Mutating a minibinder against a Paenibacillus rhodanese-like protein

The target is a rhodanese-like domain-containing protein from Paenibacillus.

Target sequence: MKLILIAVVAVSLYWMYRNRPVRGVPSIEANVLLQRLRNEAGSLQIVDVRDQNDYYADHIEGSVNISLGRLPFIKKHGLNKEAETIIIADVNRESRQAARILRKSGFTRLVYLEHGIQSLKRAERGVRAAQAHVCCCSRGC

Starting minibinder: QEIIEYLERQMEILERILERLEEEQERNGRIPERIYRMIHSILERRMRILLEQKEMVEFIIIFILQ

The two are predicted to dock like this:
Amino acid sequence: MKLILIAVVAVSLYWMYRNRPVRGVPSIEANVLLQRLRNEAGSLQIVDVRDQNDYYADHIEGSVNISLGRLPFIKKHGLNKEAETIIIADVNRESRQAARILRKSGFTRLVYLEHGIQSLKRAERGVRAAQAHVCCCSRGC
Amino acid sequence: QEIIEYLERQMEILERILERLEEEQERNGRIPERIYRMIHSILERRMRILLEQKEMVEFIIIFILQ
Repeated sequence: MKLILIAVVAVSLYWMYRNRPVRGVPSIEANVLLQRLRNEAGSLQIVDVRDQNDYYADHIEGSVNISLGRLPFIKKHGLNKEAETIIIADVNRESRQAARILRKSGFTRLVYLEHGIQSLKRAERGVRAAQAHVCCCSRGC
Repeated sequence: QEIIEYLERQMEILERILERLEEEQERNGRIPERIYRMIHSILERRMRILLEQKEMVEFIIIFILQ
């Protein structure tokens, strides 16, 4: 009984440690990011921390892929640490972990995509559906 | 402290291996794409595991040695 309780408490504390918030790093909503991508194409510094295979399958054009485990070695990529850096991951926990690592590496202007890449894909589907609707009306679909 | 340094060295070794693999594929492309992606994915997962282990050790130090 005692040993099980100690184990439960230890696991709970570890889980809270892994999910700890990152101070000074705001999240950005997918709709806002999508609008910025359309307006500022090619001027945004975006770091995608997913594994290379996931990046290869589908990613934001112009983004840099550096998997989460390789982030401590980001200095080799020559990114501008003074520029606003947008973090793309699968989930918020990974985005926060990436933010902590990048802050230690000297990045000063960090923002992460709320709810990860899937939120952006959902926002894109909404835009494509709206555009397809307009296209369908003009073509008689 | 010594365990953290060990994990950091292992991560550095893996990073160099990944860089060499990427460089070799870019220069010559001698490795079939499927095999390259598989090996690269395995190494990336190992890096992520090492990172998690490093964070776990840091947690233990904070909560046990304080």

Nothing here has been measured at the bench; the structures and outcomes are all computed predictions.

Round 1 tries L51F/E55V on the binder's second helix. L51 rests against target L68 and I101, while E55 lies along target Q97 and hydrogen bonds to it. The pair is predicted to bind worse, so the starting design remains the current lead. F51 touches target Q97 and I101 but leaves L68, and V55 shifts to target Y17. Valine's side chain cannot hydrogen bond, which is one plausible cost, though the bulkier ring at 51 may also contribute.

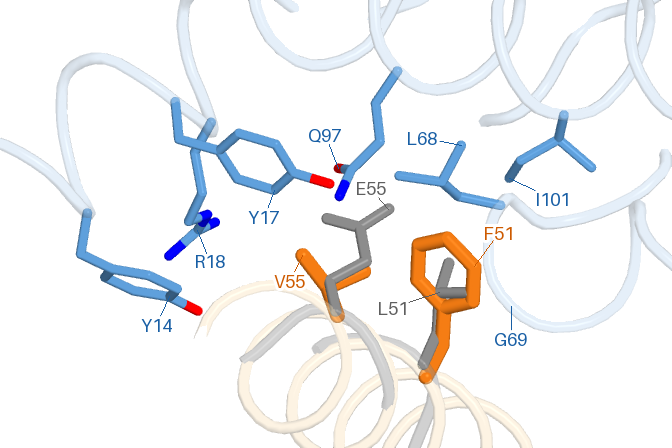
L51F/E55V near target Y17, L68, Q97 and I101, with old side chains in gray, new ones in orange and target residues in blue. In every panel, a dashed line is a polar contact in that particular model; only those that persist from model to model count as bonds in the text.

Round 2 makes M47F/E58K, also on the second helix. M47 lies across target G69, R70 and F73, and E58 only grazes target Y17. Predicted affinity decreases. F47 keeps the same neighbors, but K58 sits near target K104, and binder E55 trades target Q97 for a hydrogen bond to Y17. Repulsion between the lysines could be responsible, as could a rigid ring fitting less well than flexible methionine.

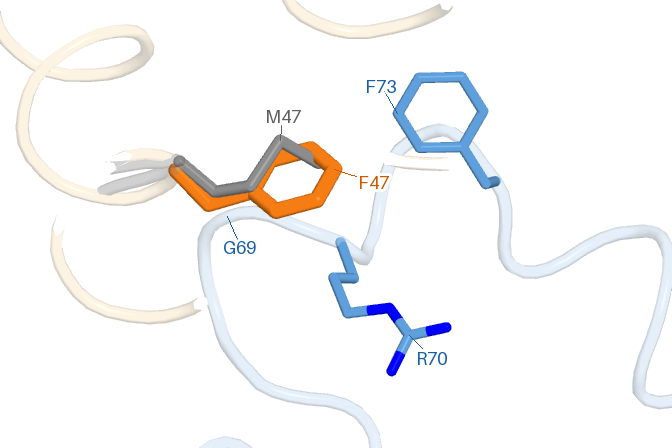
M47F with target G69, R70 and F73.

Round 3 moves to the first helix with E15H/L18F. E15 forms a salt bridge with target R70 and touches F73, and binder L18 leans on that same arginine. This variant ranks lower than the current lead. H15 still meets target F73 and F18 still meets R70, but the salt bridge is gone. A mostly neutral histidine is probably a poor substitute for an acid beside this positive patch, although the two mutations are not separated.

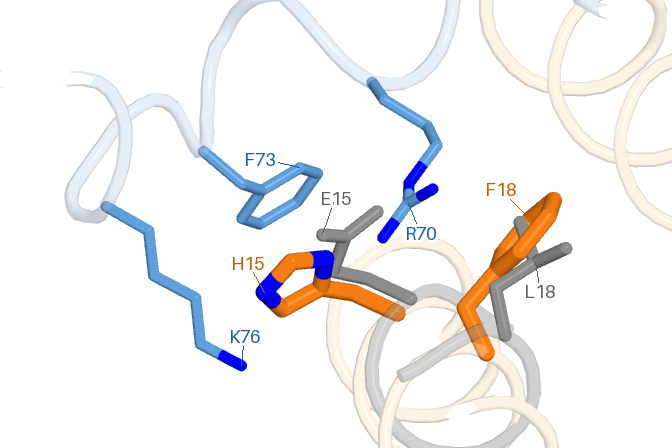
E15H/L18F with target R70, F73 and K76.

Round 4 is R48K/L51N. Binder R48 bridges to target D51 and E94 and lies against L68, which binder L51 also contacts along with I101. Predicted binding is reduced. K48 keeps target L68 but neither salt bridge, and N51 only brushes target P72, Q97 and I101. Binder E55 also loses target Q97. Lysine preserves the charge, so the likely loss at 48 is arginine's reach and broad hydrogen-bonding head. Weaker packing at 51 may add to it.

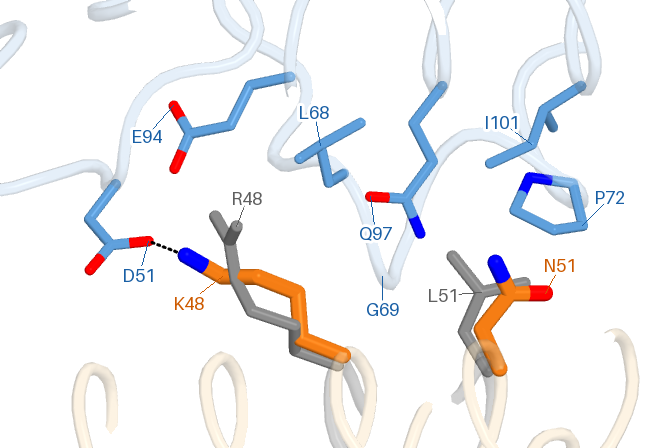
R48K/L51N with target D51, L68, E94 and I101.

Round 5 changes four glutamates with E15I/E19D/E22K/E55D. E15 and E22 pair with target R70, E19 pairs with target K76, and E55 hydrogen bonds to target Q97. The result is predicted to bind much worse. Its placement on the target is too uncertain to read contacts from. A reasonable guess is that removing both acidic partners of target R70, and making one positive, undermines that patch, while the shorter aspartates may not reach their partners.

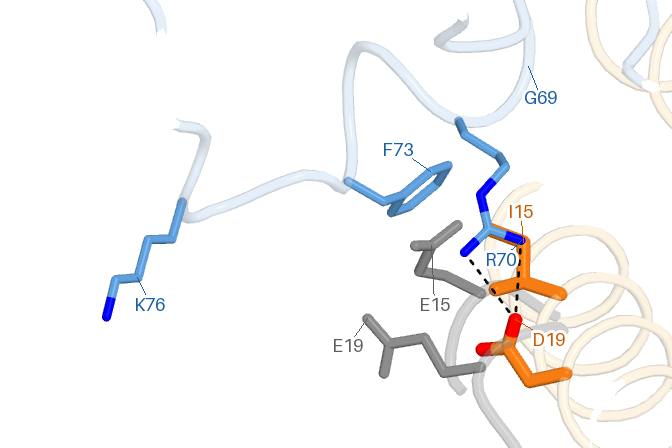
E15I/E19D with target R70, F73 and K76.

Round 6 tests E12W/F63D. E12 touches target F73, and F63, near the binder's C-terminus, touches target L13. Predicted binding is essentially unchanged, and the current lead stays. W12 still sits against target F73, while D63 makes no lasting contact. Neither original side chain seems essential, unless a gain at one site masks a loss at the other.

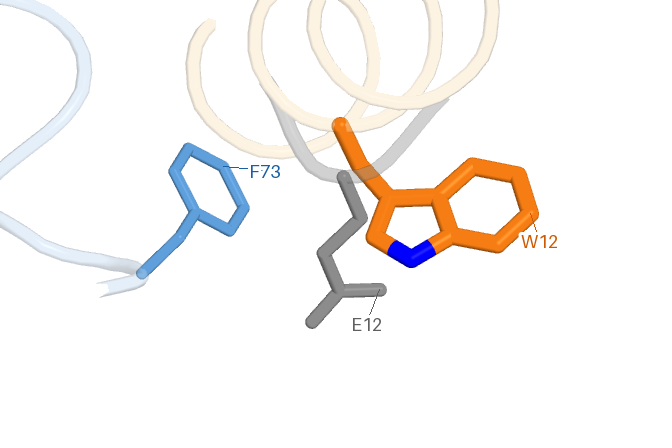
E12W beside target F73.

Round 7 introduces Y6F/L7F/I17M/V57A, three on the first helix and one on the second. None of the old residues contacts the target consistently. Predicted affinity increases, and this becomes the current lead. The new residues also stay off the target, so contacts do not explain the gain. The helices may pack or form more favorably (alanine suits a helix better than valine), but no single mutation can take the credit.

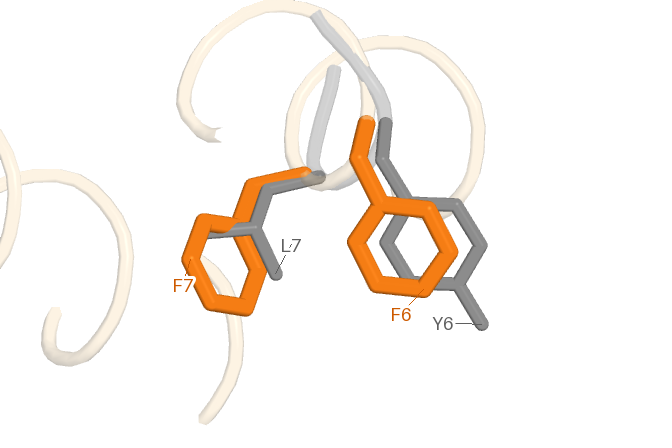
Y6F/L7F, with no target residue close enough to draw.

Round 8 adds E26R/I42R, one on each helix, at positions without a steady partner on the target. The variant ranks higher, and both mutations are carried forward. Neither arginine settles onto the target. A change in overall charge or in interactions within the binder might matter, but the interface offers no direct explanation.

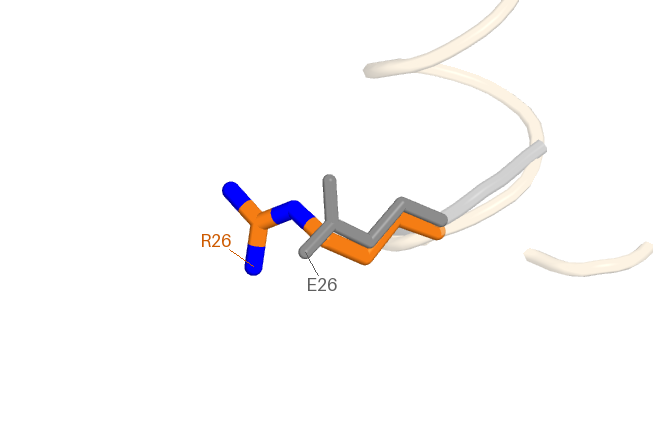
E26R, with no target residue within drawing range.

Round 9 tries E58K/F59L. E58 skims target Y17 and K104, while F59 nestles against L13, Y14 and Y17 on the target's N-terminal helix. This is predicted to bind worse than the current lead. L59 keeps target L13 and Y17 but loses Y14, and K58 again lies near target K104. Both variants carrying E58K have fallen behind, which fits charge repulsion, though leucine also appears to cover this hydrophobic surface less fully.

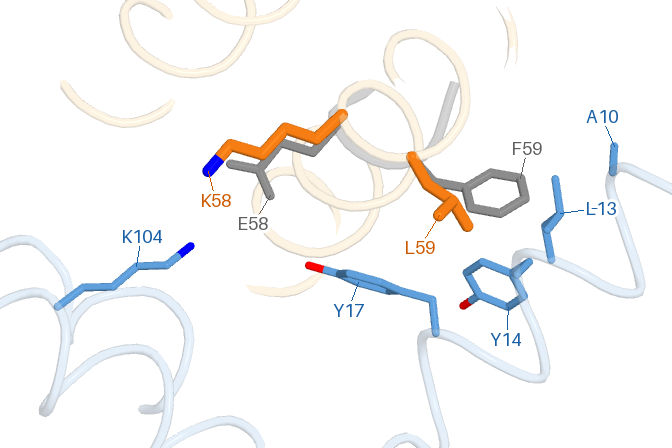
E58K/F59L with target L13, Y14, Y17 and K104.

Round 10 shortens two side chains with L18A/E52D. Binder L18 rests on target R70, and binder E52 makes salt bridges to target R18 and R93. The design ranks lower. A18 hardly reaches target R70, and D52 hydrogen bonds to target Q97 in place of either salt bridge. Reach probably matters at one or both sites, since aspartate has the same charge as glutamate but is a carbon shorter.

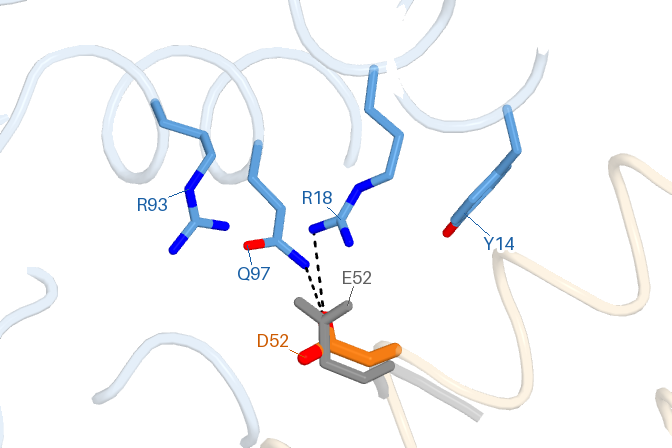
E52D with target Y14, R18, R93 and Q97.

Round 11 is Q1G/R37M. Q1 is at the binder's N-terminus with no regular target contact, and R37, on the second helix, only brushes target N53 in the current lead. Predicted binding is improved, and both mutations are kept. G1 remains off the target, while M37 now sits against N53. That closer fit, or the removal of a charge, could explain the gain, though an effect of Q1G cannot be excluded.

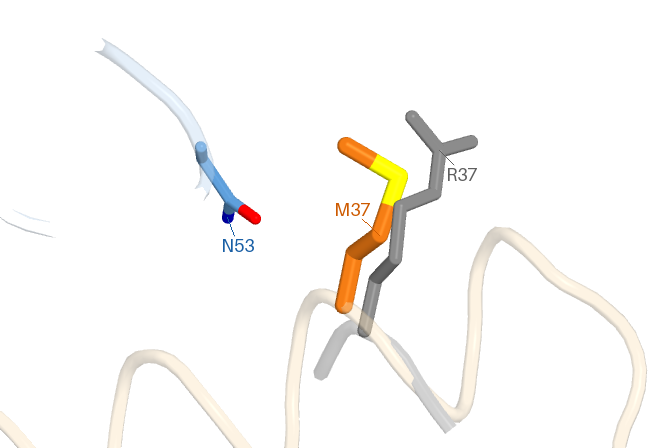
R37M beside target N53.

Round 12 makes R45E/L51E. R45 has no steady target partner, and L51 still contacts target L68 and I101. Predicted affinity stays about level, so neither is adopted. E45 stays clear of the target, and E51 retains only I101. Binder R48 loses target E94 and the V49 backbone, and binder E55 loses its hydrogen bond to target Q97. Meanwhile binder Y36 and E44 gain hydrogen bonds to target Q52 and S67, respectively, which may compensate. Leucine at 51 therefore looks replaceable, a reason not to blame rounds 1 and 4 on that position alone.

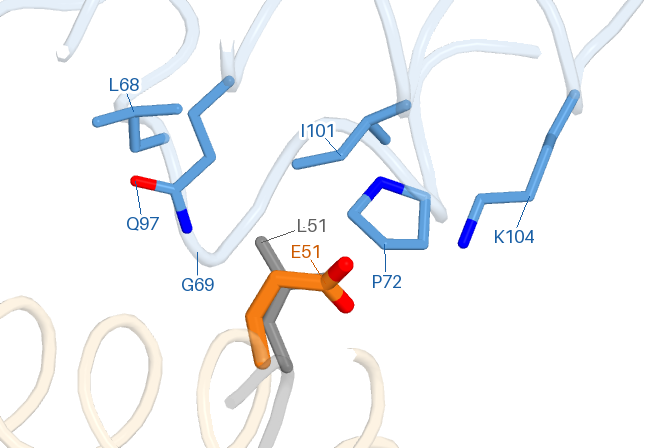
L51E with target L68, Q97, I101 and K104.

Round 13 combines E15R/M47Y. In the current lead, E15 bridges to both target R70 and K76 and touches F73, while M47 covers target G69, R70 and F73. Predicted affinity decreases sharply. No reliable bound arrangement emerges, so the new contacts are unknown. Arginine would put a positive charge next to two others, and tyrosine may crowd the surface that methionine fits. Either could disrupt this patch.

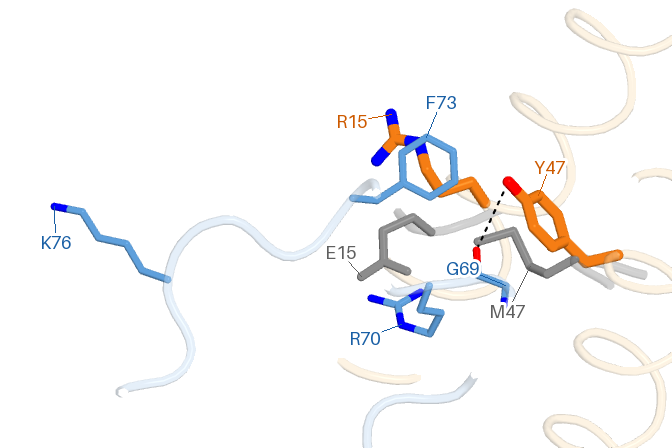
E15R/M47Y with target G69, R70, F73 and K76.

Round 14 tests M47F/R48E/E55R/E58D. M47 covers the patch just described, and R48 engages target D51, E94, L68 and the V49 backbone. E55 pairs with target R20 and hydrogen bonds to Q97, while E58 lightly touches target Y17 and K104. This variant ranks far lower. F47 keeps its neighbors and D58 grazes target Y17, but E48 loses steady contact altogether. R55 hydrogen bonds to target Q97 and the R18 backbone, yet lies close to the positive charges of target R18 and R100. The two charge reversals are the likeliest culprits, since each puts a like charge where an opposite one sat.

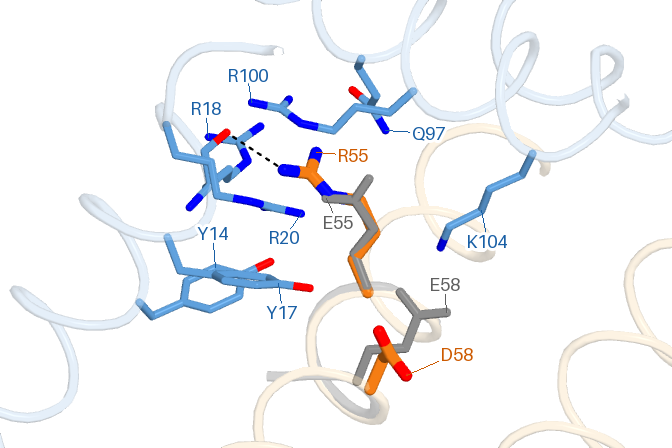
E55R/E58D with target Y17, R18, R20, Q97 and R100.

Round 15 tries E55P/I62L. E55 holds target R20 and Q97, whereas I62 makes only glancing contact with target Y17. Predicted binding is greatly reduced. P55 gives up both partners and just brushes target Y17, and L62 has no lasting contact. Proline is the natural suspect, because it removes the polar side chain and also lacks the backbone NH that a helix uses for hydrogen bonding.

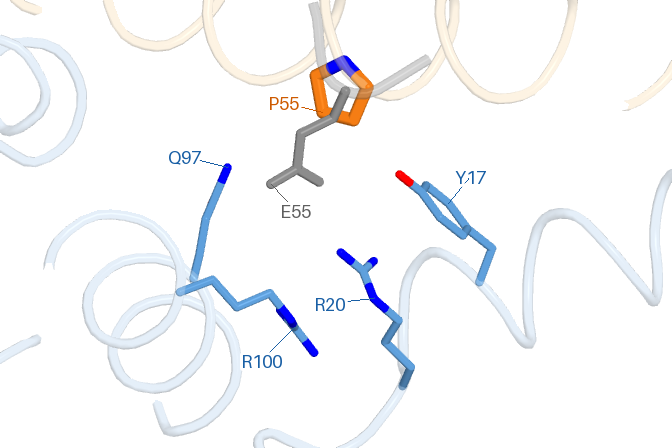
E55P with target Y17, R20, Q97 and R100.

Round 16 is S41W/E55Q. S41, on the second helix, scarcely reaches target N53, and E55 has the same partners as before. The variant is predicted to bind about as well as the current lead, which stays in place. Q55 loses the salt bridge to target R20 but keeps its packing and hydrogen bond with Q97. W41 lies against target D51, whose salt bridge passes from binder R48 to R45. This suggests that glutamate's length and hydrogen bonding matter more at 55 than its negative charge, though W41 could be offsetting a loss.

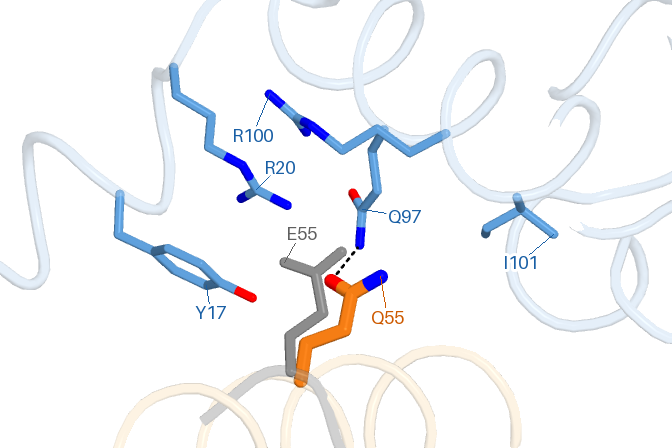
E55Q with target Y17, R20, Q97 and R100.

The best design overall comes from round 11. It carries Q1G/Y6F/L7F/I17M/E26R/R37M/I42R/V57A and is predicted to bind far better than the start, with a confidently modelled interface.

Final sequence: GEIIEFFERQMEILERMLERLEEEQRRNGRIPERIYMMIHSRLERRMRILLEQKEMAEFIIIFILQ

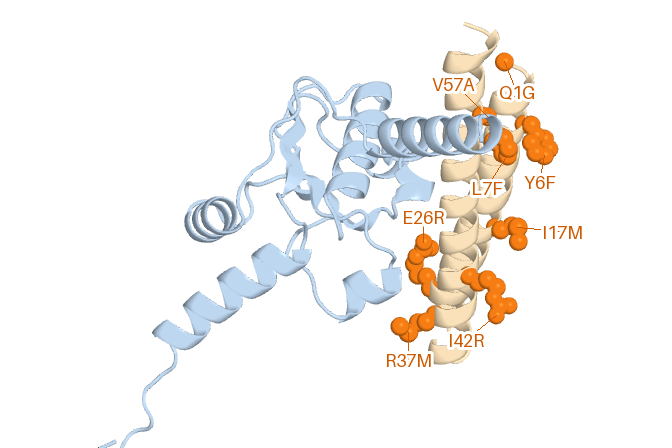
The whole final complex, with the target in pale blue, the binder in pale orange and side chains that differ from the start as orange spheres.

Against this target, the predictions favor acids on the binder's first helix, with E15, E19 and E22 facing target R70 and K76 and binder L18 packed alongside. On the second helix they favor flexible methionine at 47 over target G69, R70 and F73, and arginine at 48 for target D51 and E94. They also favor glutamate at 52 to reach target R18, glutamate or glutamine at 55 for target Q97, and phenylalanine at 59 against target L13, Y14 and Y17. Since mutations always come in groups here, each preference is an inference.

The predictions argue against reversing charges at binder positions 15, 22, 48 and 55, placing lysine at 58 near target K104, putting an aromatic ring at 47, shortening the salt-bridging side chains or introducing proline within the helix. Binder positions 12, 41, 51 and 63 appear more forgiving. All the predicted gains come from leaving the central contacts intact and changing residues away from the interface or at its edge, as with methionine at 37 beside target N53.